Designing a minibinder against a bacterial thioesterase

The target is a bacterial thioesterase, an enzyme of the kind that hydrolyses thioester bonds.

Target sequence: MKDTLAPGLKHSFAYKVPATKTVPHLYEESPELQAMPEVFATAFMIGLMEWTCVQLLAPHLDEGEGSVGVHVDVSHTAATPPGLTVTVEAECIEVRGPRAKFRLRAHDGVDEIGAGIHDRFIVAWNRFERGLAPKRDRSLDARPDKSFEEAPA

Starting binder, 89 residues: QKLSEEELYDLLAEYSRDLGFSEEDVEDVWFYLRILDADIGDLDYEEFLDAMQEVVEEYLYYARKNERRRRRESDDDSDDSKRRRFLFV

The two are predicted to dock like this:
Amino acid sequence: MKDTLAPGLKHSFAYKVPATKTVPHLYEESPELQAMPEVFATAFMIGLMEWTCVQLLAPHLDEGEGSVGVHVDVSHTAATPPGLTVTVEAECIEVRGPRAKFRLRAHDGVDEIGAGIHDRFIVAWNRFERGLAPKRDRSLDARPDKSFEEAPA
Amino acid sequence: QKLSEEELYDLLAEYSRDLGFSEEDVEDVWFYLRILDADIGDLDYEEFLDAMQEVVEEYLYYARKNERRRRRESDDDSDDSKRRRFLFV
């Protein structure tokens, strides 16, 4: 990471909510979620908050670096129908080793809809992929042709 | 010989404390190791020691960059000489 990554960095990102980022679209296999109102899902708001932090970090990372999310402590406090624009405001409030902490706020132009804390670790992607490879290889090796429930996990 | 997760943590914690890491940093180093090595339980003892040392050194690299930045910012913030001694402990 660059030495310009410091507490006090801020970023704002605006995103028009599409119908595909509503609660019924979280899991296509879930009849329970599909029966719910078409409002911006909490999981997609969290994803938008993560994306905003990724954008904040980008100019302060070295080539081949990225970040992975490791903690989310946020509230979702108002519903947003599709078609409204959600704005996320992120501030980096702490940097400790490779760990960055962000304060987040989101609004939809009518209400504040979310706020909280998110933490990310800075990683070199080549190092991250090296450590993931054994787990990925187990997934490939676990494809035996048993016809019962031994479908790959 | 496989070590338990607790025994692996204790090895990492001892190594990190010998380098002067705070307890908060020790917890973050352990978390960083688990992020970077998705399958630490299958490493043999020597493989684990190598992975642990690599991750601790990478953590320390980032921690030293943060300290260097704090010193530069303290020099720019002309009235706060009290902060010139920021070091990891």

The site has a hydrophobic centre, formed by the target's V70, F121, V123 and F128. On one side lie R96, G97, P98 and R99, with the N-terminus nearby; on the other, a helix presents R127, R130, K135 and R138. The binder approaches with helices 2 and 3 and their adjoining loops. All structures and changes in binding described here are computed, not measured.

Variant 1. Introduce F31M and Y62E, and predicted binding hardly shifts. In helix 2, M31 packs on the target's V70 and F121 as phenylalanine did. In helix 3, E62 gives up the tyrosine's contact with target I122 and hydrogen bond to E65, and sits near that like charge. It gains a hydrogen bond to the target's M1 backbone, which may compensate. The starting design remains the running best.

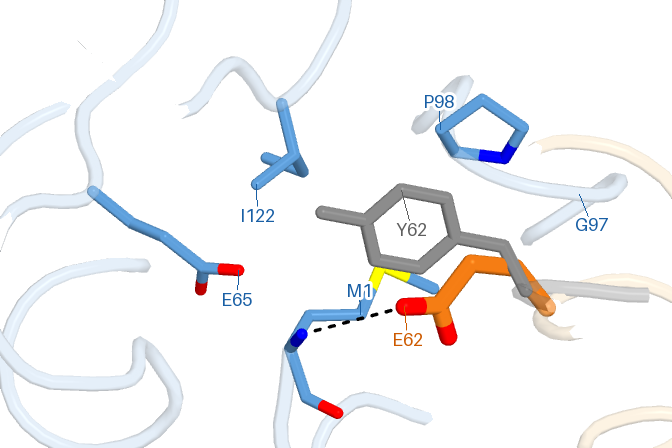
Y62E beside target M1, E65, G97, P98 and I122, with the old side chain gray, the new one orange and target residues blue. Each close-up shows one of several predicted models, with close polar atoms joined by dashes; the discussion ignores those that don't recur across predictions.

Variant 2. With L36M, E54S, Y59F and Y62H, the prediction is a large regression from the running best. M36 loses a backbone hydrogen bond to the target's R127, and short, neutral S54 loses salt bridges to R127 and R130. F59 keeps its packing, but H62 no longer reaches target P98, I122 or E65. Binder D39 and D42 also release R138, so weaker pairing with the basic helix is a plausible cause.

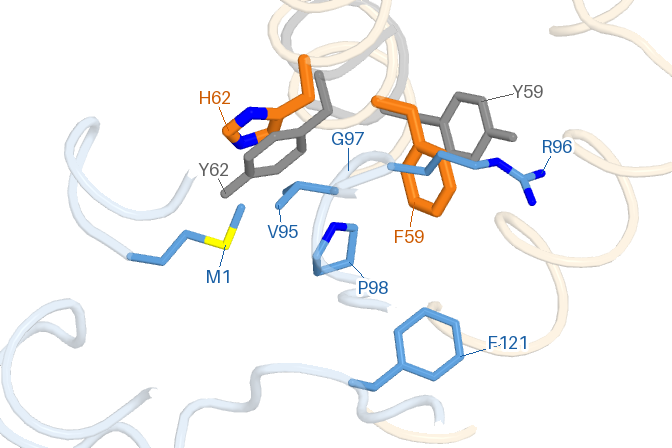
Y62H and Y59F near target M1, G97, P98 and F121, with the old binder laid onto the new pose.

Variant 3. If I35V, A38P, D42N and R69Y are built in, the target is expected to find a tighter partner. V35 keeps only target F121 of its three hydrophobic neighbours, N42 gives up the R138 salt bridge, and Y69 moves from L5 and A6 to D3. P38 packs against the target's G131, L132 and K135, replacing alanine's backbone hydrogen bond to G131. Proline may stiffen this loop in a useful shape, though the contacts alone do not explain the gain. All four mutations are carried forward.

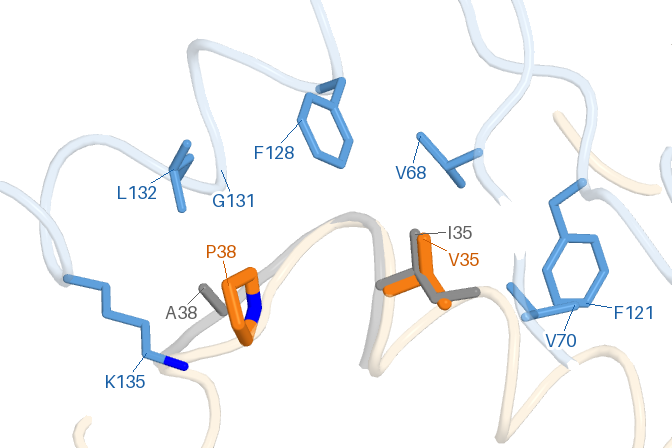
I35V and A38P with target V70, F121, F128, G131, L132 and K135.

Variant 4. The combination D25N, L36F, P38Q and N66V is predicted to reduce affinity sharply. N25 loses the salt bridge to target R96, and V66 the hydrogen bond to the G97 backbone. F36 reaches target F128 but loses its backbone bond to R127, while Q38 only grazes the helix that proline rested on. Binder D37 releases R127 too. Both flanks of the interface loosen, so no one mutation can be blamed.

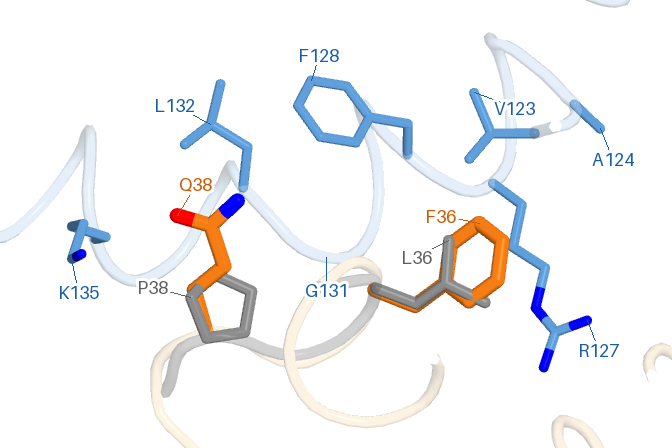
L36F and P38Q against target V123, R127, F128, G131, L132 and K135.

Variant 5. Make E58Y and N66D, and modelled binding declines. Y58 gains packing on the target's R127, but D66 loses both the contact with V95 and the hydrogen bond to the G97 backbone. Asparagine can donate a hydrogen bond to a carbonyl and aspartate cannot, which probably matters here.

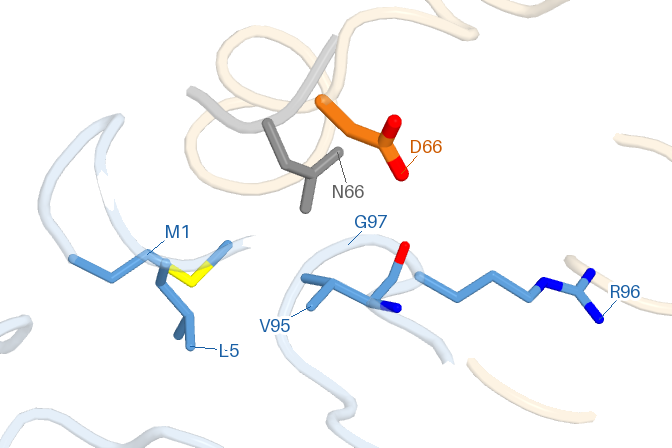
N66D near target V95, R96 and G97.

Variant 6. Y62I with R70N comes out behind the running best in the prediction. I62 still packs on target M1, G97 and P98, but loses I122 and E65, and binder N66 slips off V95. Position 70 has no steady contact either way. Glutamate lost the same partners in variant 1 without evident cost, so perhaps isoleucine suffers from offering no replacement hydrogen bond.

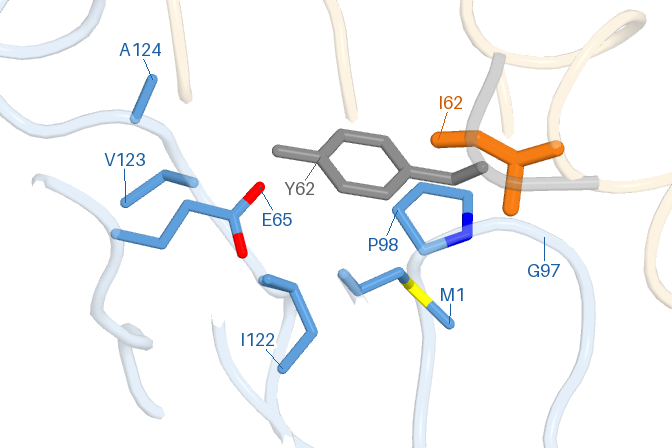
Y62I with target M1, E65, G97, P98 and I122.

Variant 7. Give the binder D37P and R70Q, and it is predicted to be a far looser partner, with no reliable bound arrangement. D37 had formed a salt bridge with the target's R127, whereas R70 had no steady partner. Proline removes that charge and constrains the backbone just before P38, making it the likelier culprit.

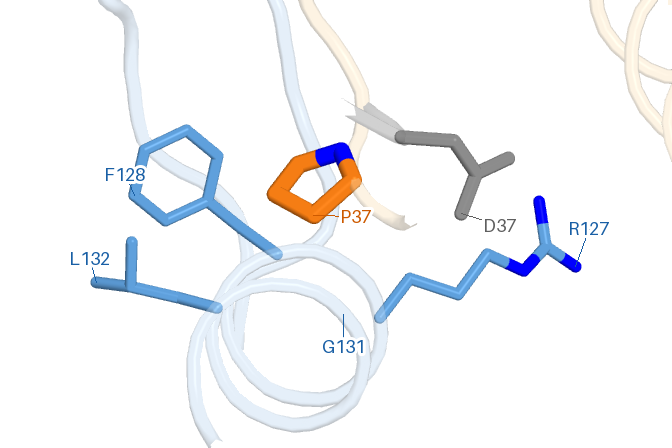
D37P near target R127, F128, G131 and L132.

Variant 8. Together, Y32F, N42Q, Y59V and Y69R are computed to be strongly affinity-reducing, and the binder cannot be placed with confidence. Y32 had packed on target P98 and F121 while hydrogen-bonding to the I122 backbone, and phenylalanine lacks the hydroxyl that presumably makes this bond. Y59 had rested on target P98, Y69 on D3, and N42 only brushed R138. The hydroxyl is a suspect, but is not tested alone.

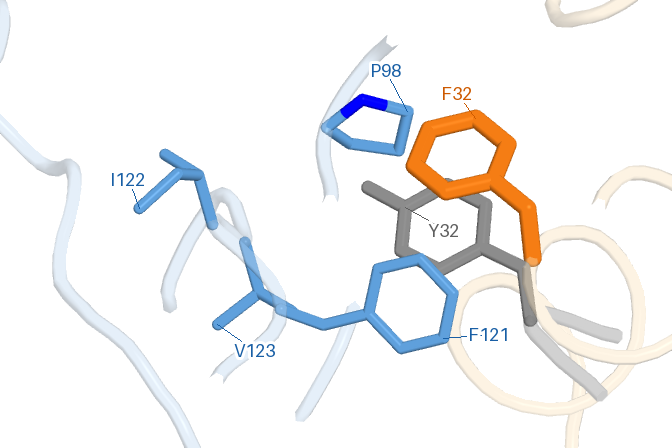
Y32F with target P98, F121, I122 and V123.

Variant 9. Introduce L36F and D37E, and you get a decline in predicted binding. F36 again gains target F128 and loses the backbone hydrogen bond to R127. E37 keeps the negative charge yet makes no steady contact. The R127 salt bridge seems to depend on geometry, upset either by the longer acid or by the bulky ring next door.

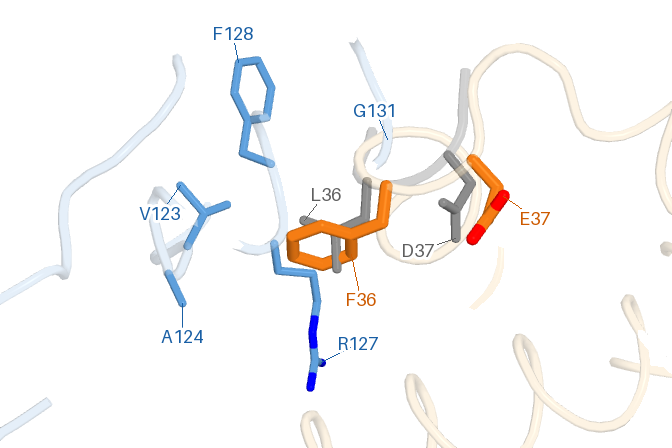
L36F and D37E beside target V123, R127 and F128.

Variant 10. For K65I and R70L, the model shows an improvement on the running best. K65 packed only on the target's M1; I65 adds D3, and binder Y59 regains G97. L70, like the arginine, has no steady contact. A compact hydrophobic side chain may settle better against the N-terminus, although an indirect effect of L70 is possible. Both mutations are kept.

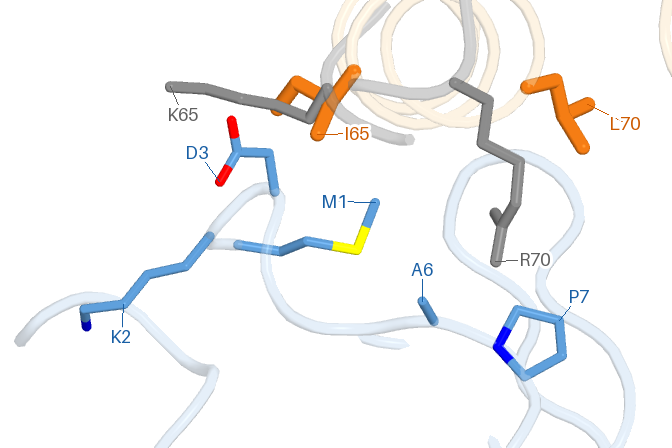
K65I and R70L near target M1, K2, D3, A6 and P7.

Variant 11. If D28G, Y32V, P38Q and E54N go in, the target should find a much looser partner, and the prediction settles on no dependable complex. The mutations remove the acids that paired with target R99, R127 and R130, the aromatic ring against P98 and F121, and the proline against G131, L132 and K135. Glycine may also weaken helix 2. These effects cannot be separated.

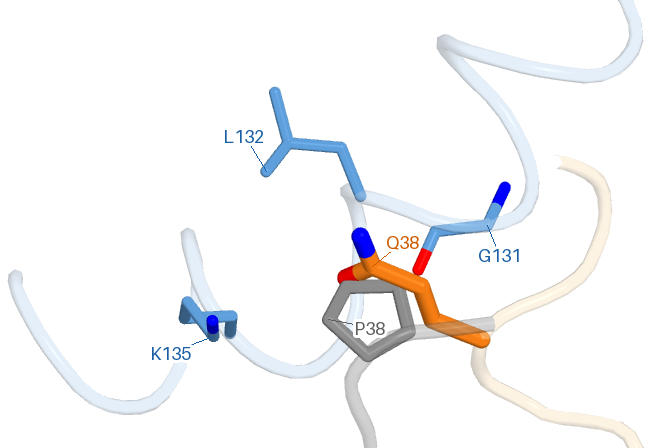
P38Q with target G131, L132 and K135.

Variant 12. The set Y32H, P38V, Y62N and R72L greatly reduces predicted affinity, again leaving the binding mode uncertain. R72 had no steady contact, but the two tyrosines had flanked the target's P98 and I122, each making a hydrogen bond. Their shorter replacements probably cannot span those distances, and valine lacks proline's hold on the loop backbone.

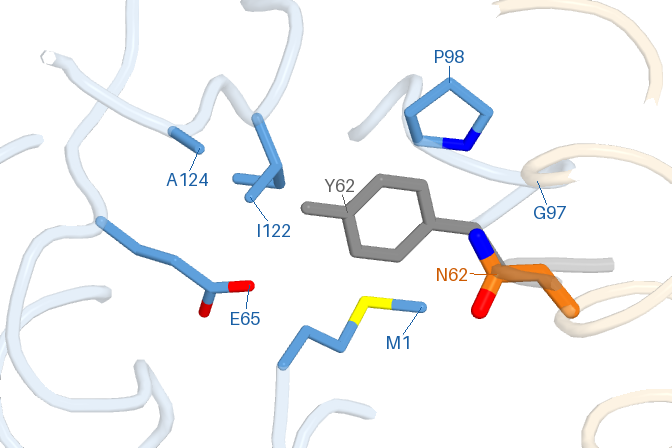
Y62N near target M1, E65, G97, P98 and I122, with the variant laid onto the earlier design's pose.

Variant 13. Make S16A, F31L, L43M and E57K, and computed binding improves. Only position 31 touches the target: leucine keeps V70 and F121 and lets go of R99. Elsewhere, binder E58 gains a salt bridge to R127 and N42 packs on R138, although V35 leaves F121 and E24 lies near the like-charged E94. The other three mutations may act through the binder's fold, with alanine favoring helix 1. All four enter the running best.

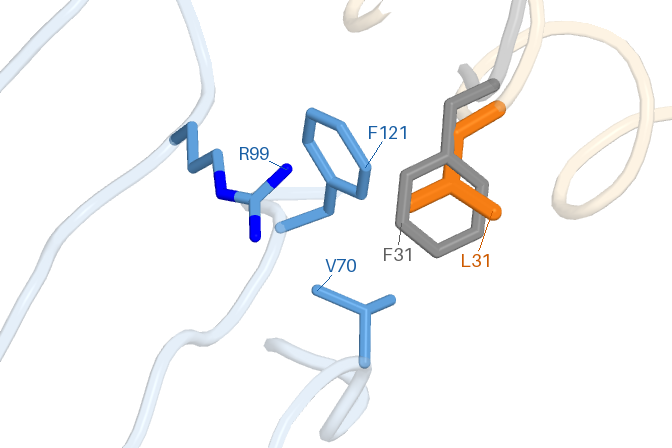
F31L against target V70, R99 and F121.

Variant 14. L49I with K82E registers no real predicted change from the running best. These positions, in helices 3 and 4, make no steady target contact before or after, which fits the result. Neither mutation is retained.

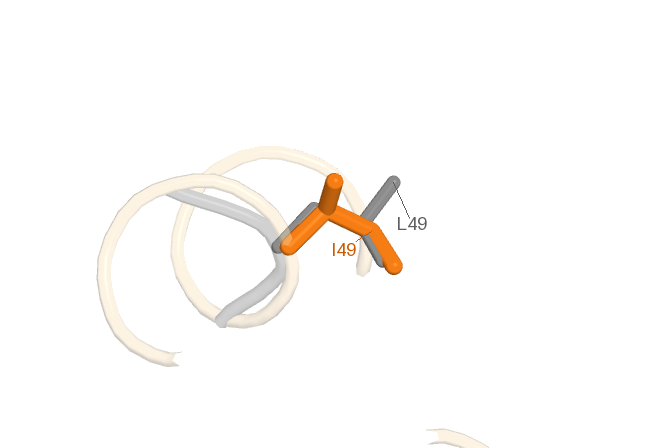
L49I, with no target residue close enough to be drawn.

Variant 15. With L31M, Y32M, I65Y and R68G engineered in, the binder is expected to hold the target far more loosely. M31 preserves the packing on target V70 and F121, and methionine was tolerated here in variant 1. M32 still touches P98 and F121 but loses the hydrogen bond to I122, while Y65 leaves M1 and D3. Position 68 has no steady contact either way. Greasy contact alone appears insufficient at 32, though the loss at 65 may contribute.

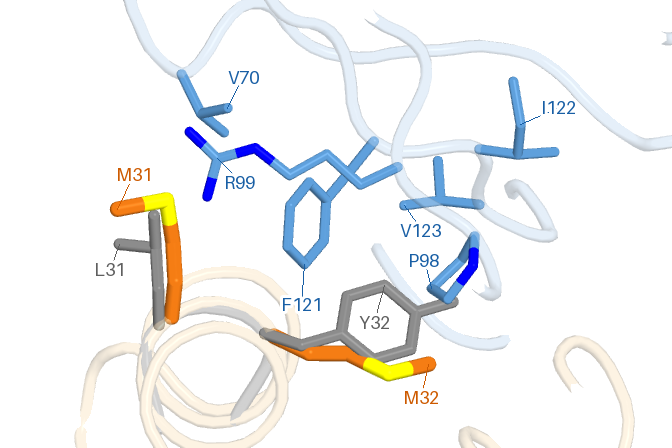
Y32M and L31M with target V70, P98, F121 and I122.

Variant 16. L36I, V55I, Y61H and I65Q are, as a group, predicted to reduce affinity. I36 packs on target V123 and R127 but loses the backbone hydrogen bond, as every replacement of this leucine has. I55 still only skims R127, and H61 loses a marginal contact with target D62. Q65 trades packing on M1 and D3 for a hydrogen bond to the M1 backbone. The losses at 36 and 65 seem the likeliest causes.

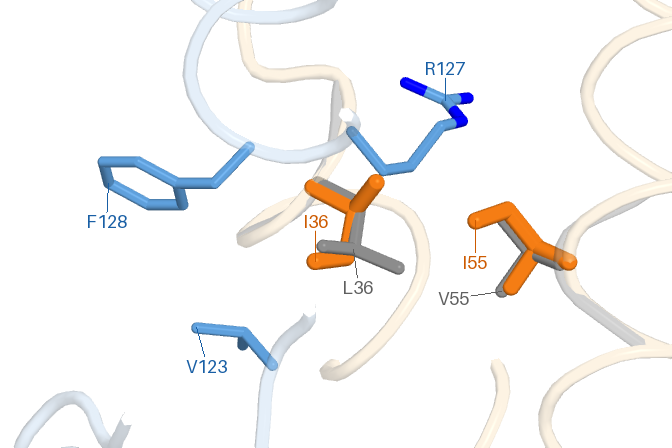
L36I and V55I near target V123, R127 and F128.

The overall best is variant 13, which carries S16A, F31L, I35V, A38P, D42N, L43M, E57K, K65I, R69Y and R70L. It is predicted to bind far better than the start, with a confidently modelled interface.

Final sequence: QKLSEEELYDLLAEYARDLGFSEEDVEDVWLYLRVLDPDIGNMDYEEFLDAMQEVVKEYLYYARINERYLRRESDDDSDDSKRRRFLFV

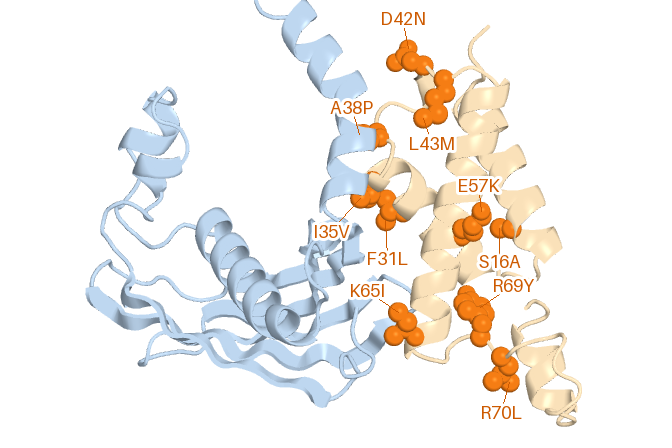
The final complex, with the target pale blue, the binder pale orange and side chains that differ from the start as orange spheres.

The predictions favor a hydrophobic centre held in register by hydrogen bonds and flanked by acids, though every mutation was tested in company. In the centre, the binder wants tyrosine at 32 to reach the target's I122 backbone, and leucine at 36 against V123 and R127. Position 31 accepts leucine, methionine or phenylalanine against V70 and F121, and valine suffices at 35.

Around this, the favored designs keep binder acids at 24, 25 and 28 for the target's R96 and R99, and at 37, 39, 54 and 58 for R127, R130 and R138. Proline suits position 38 against the target helix. Near the target's N-terminus and G97 loop, they favor isoleucine at 65, asparagine at 66 and tyrosine at 62, where glutamate also appears tolerable. They argue against replacing Y32, L36, D37 or N66, putting glutamine or valine at 38, or neutralizing the acids at 25, 28 and 54.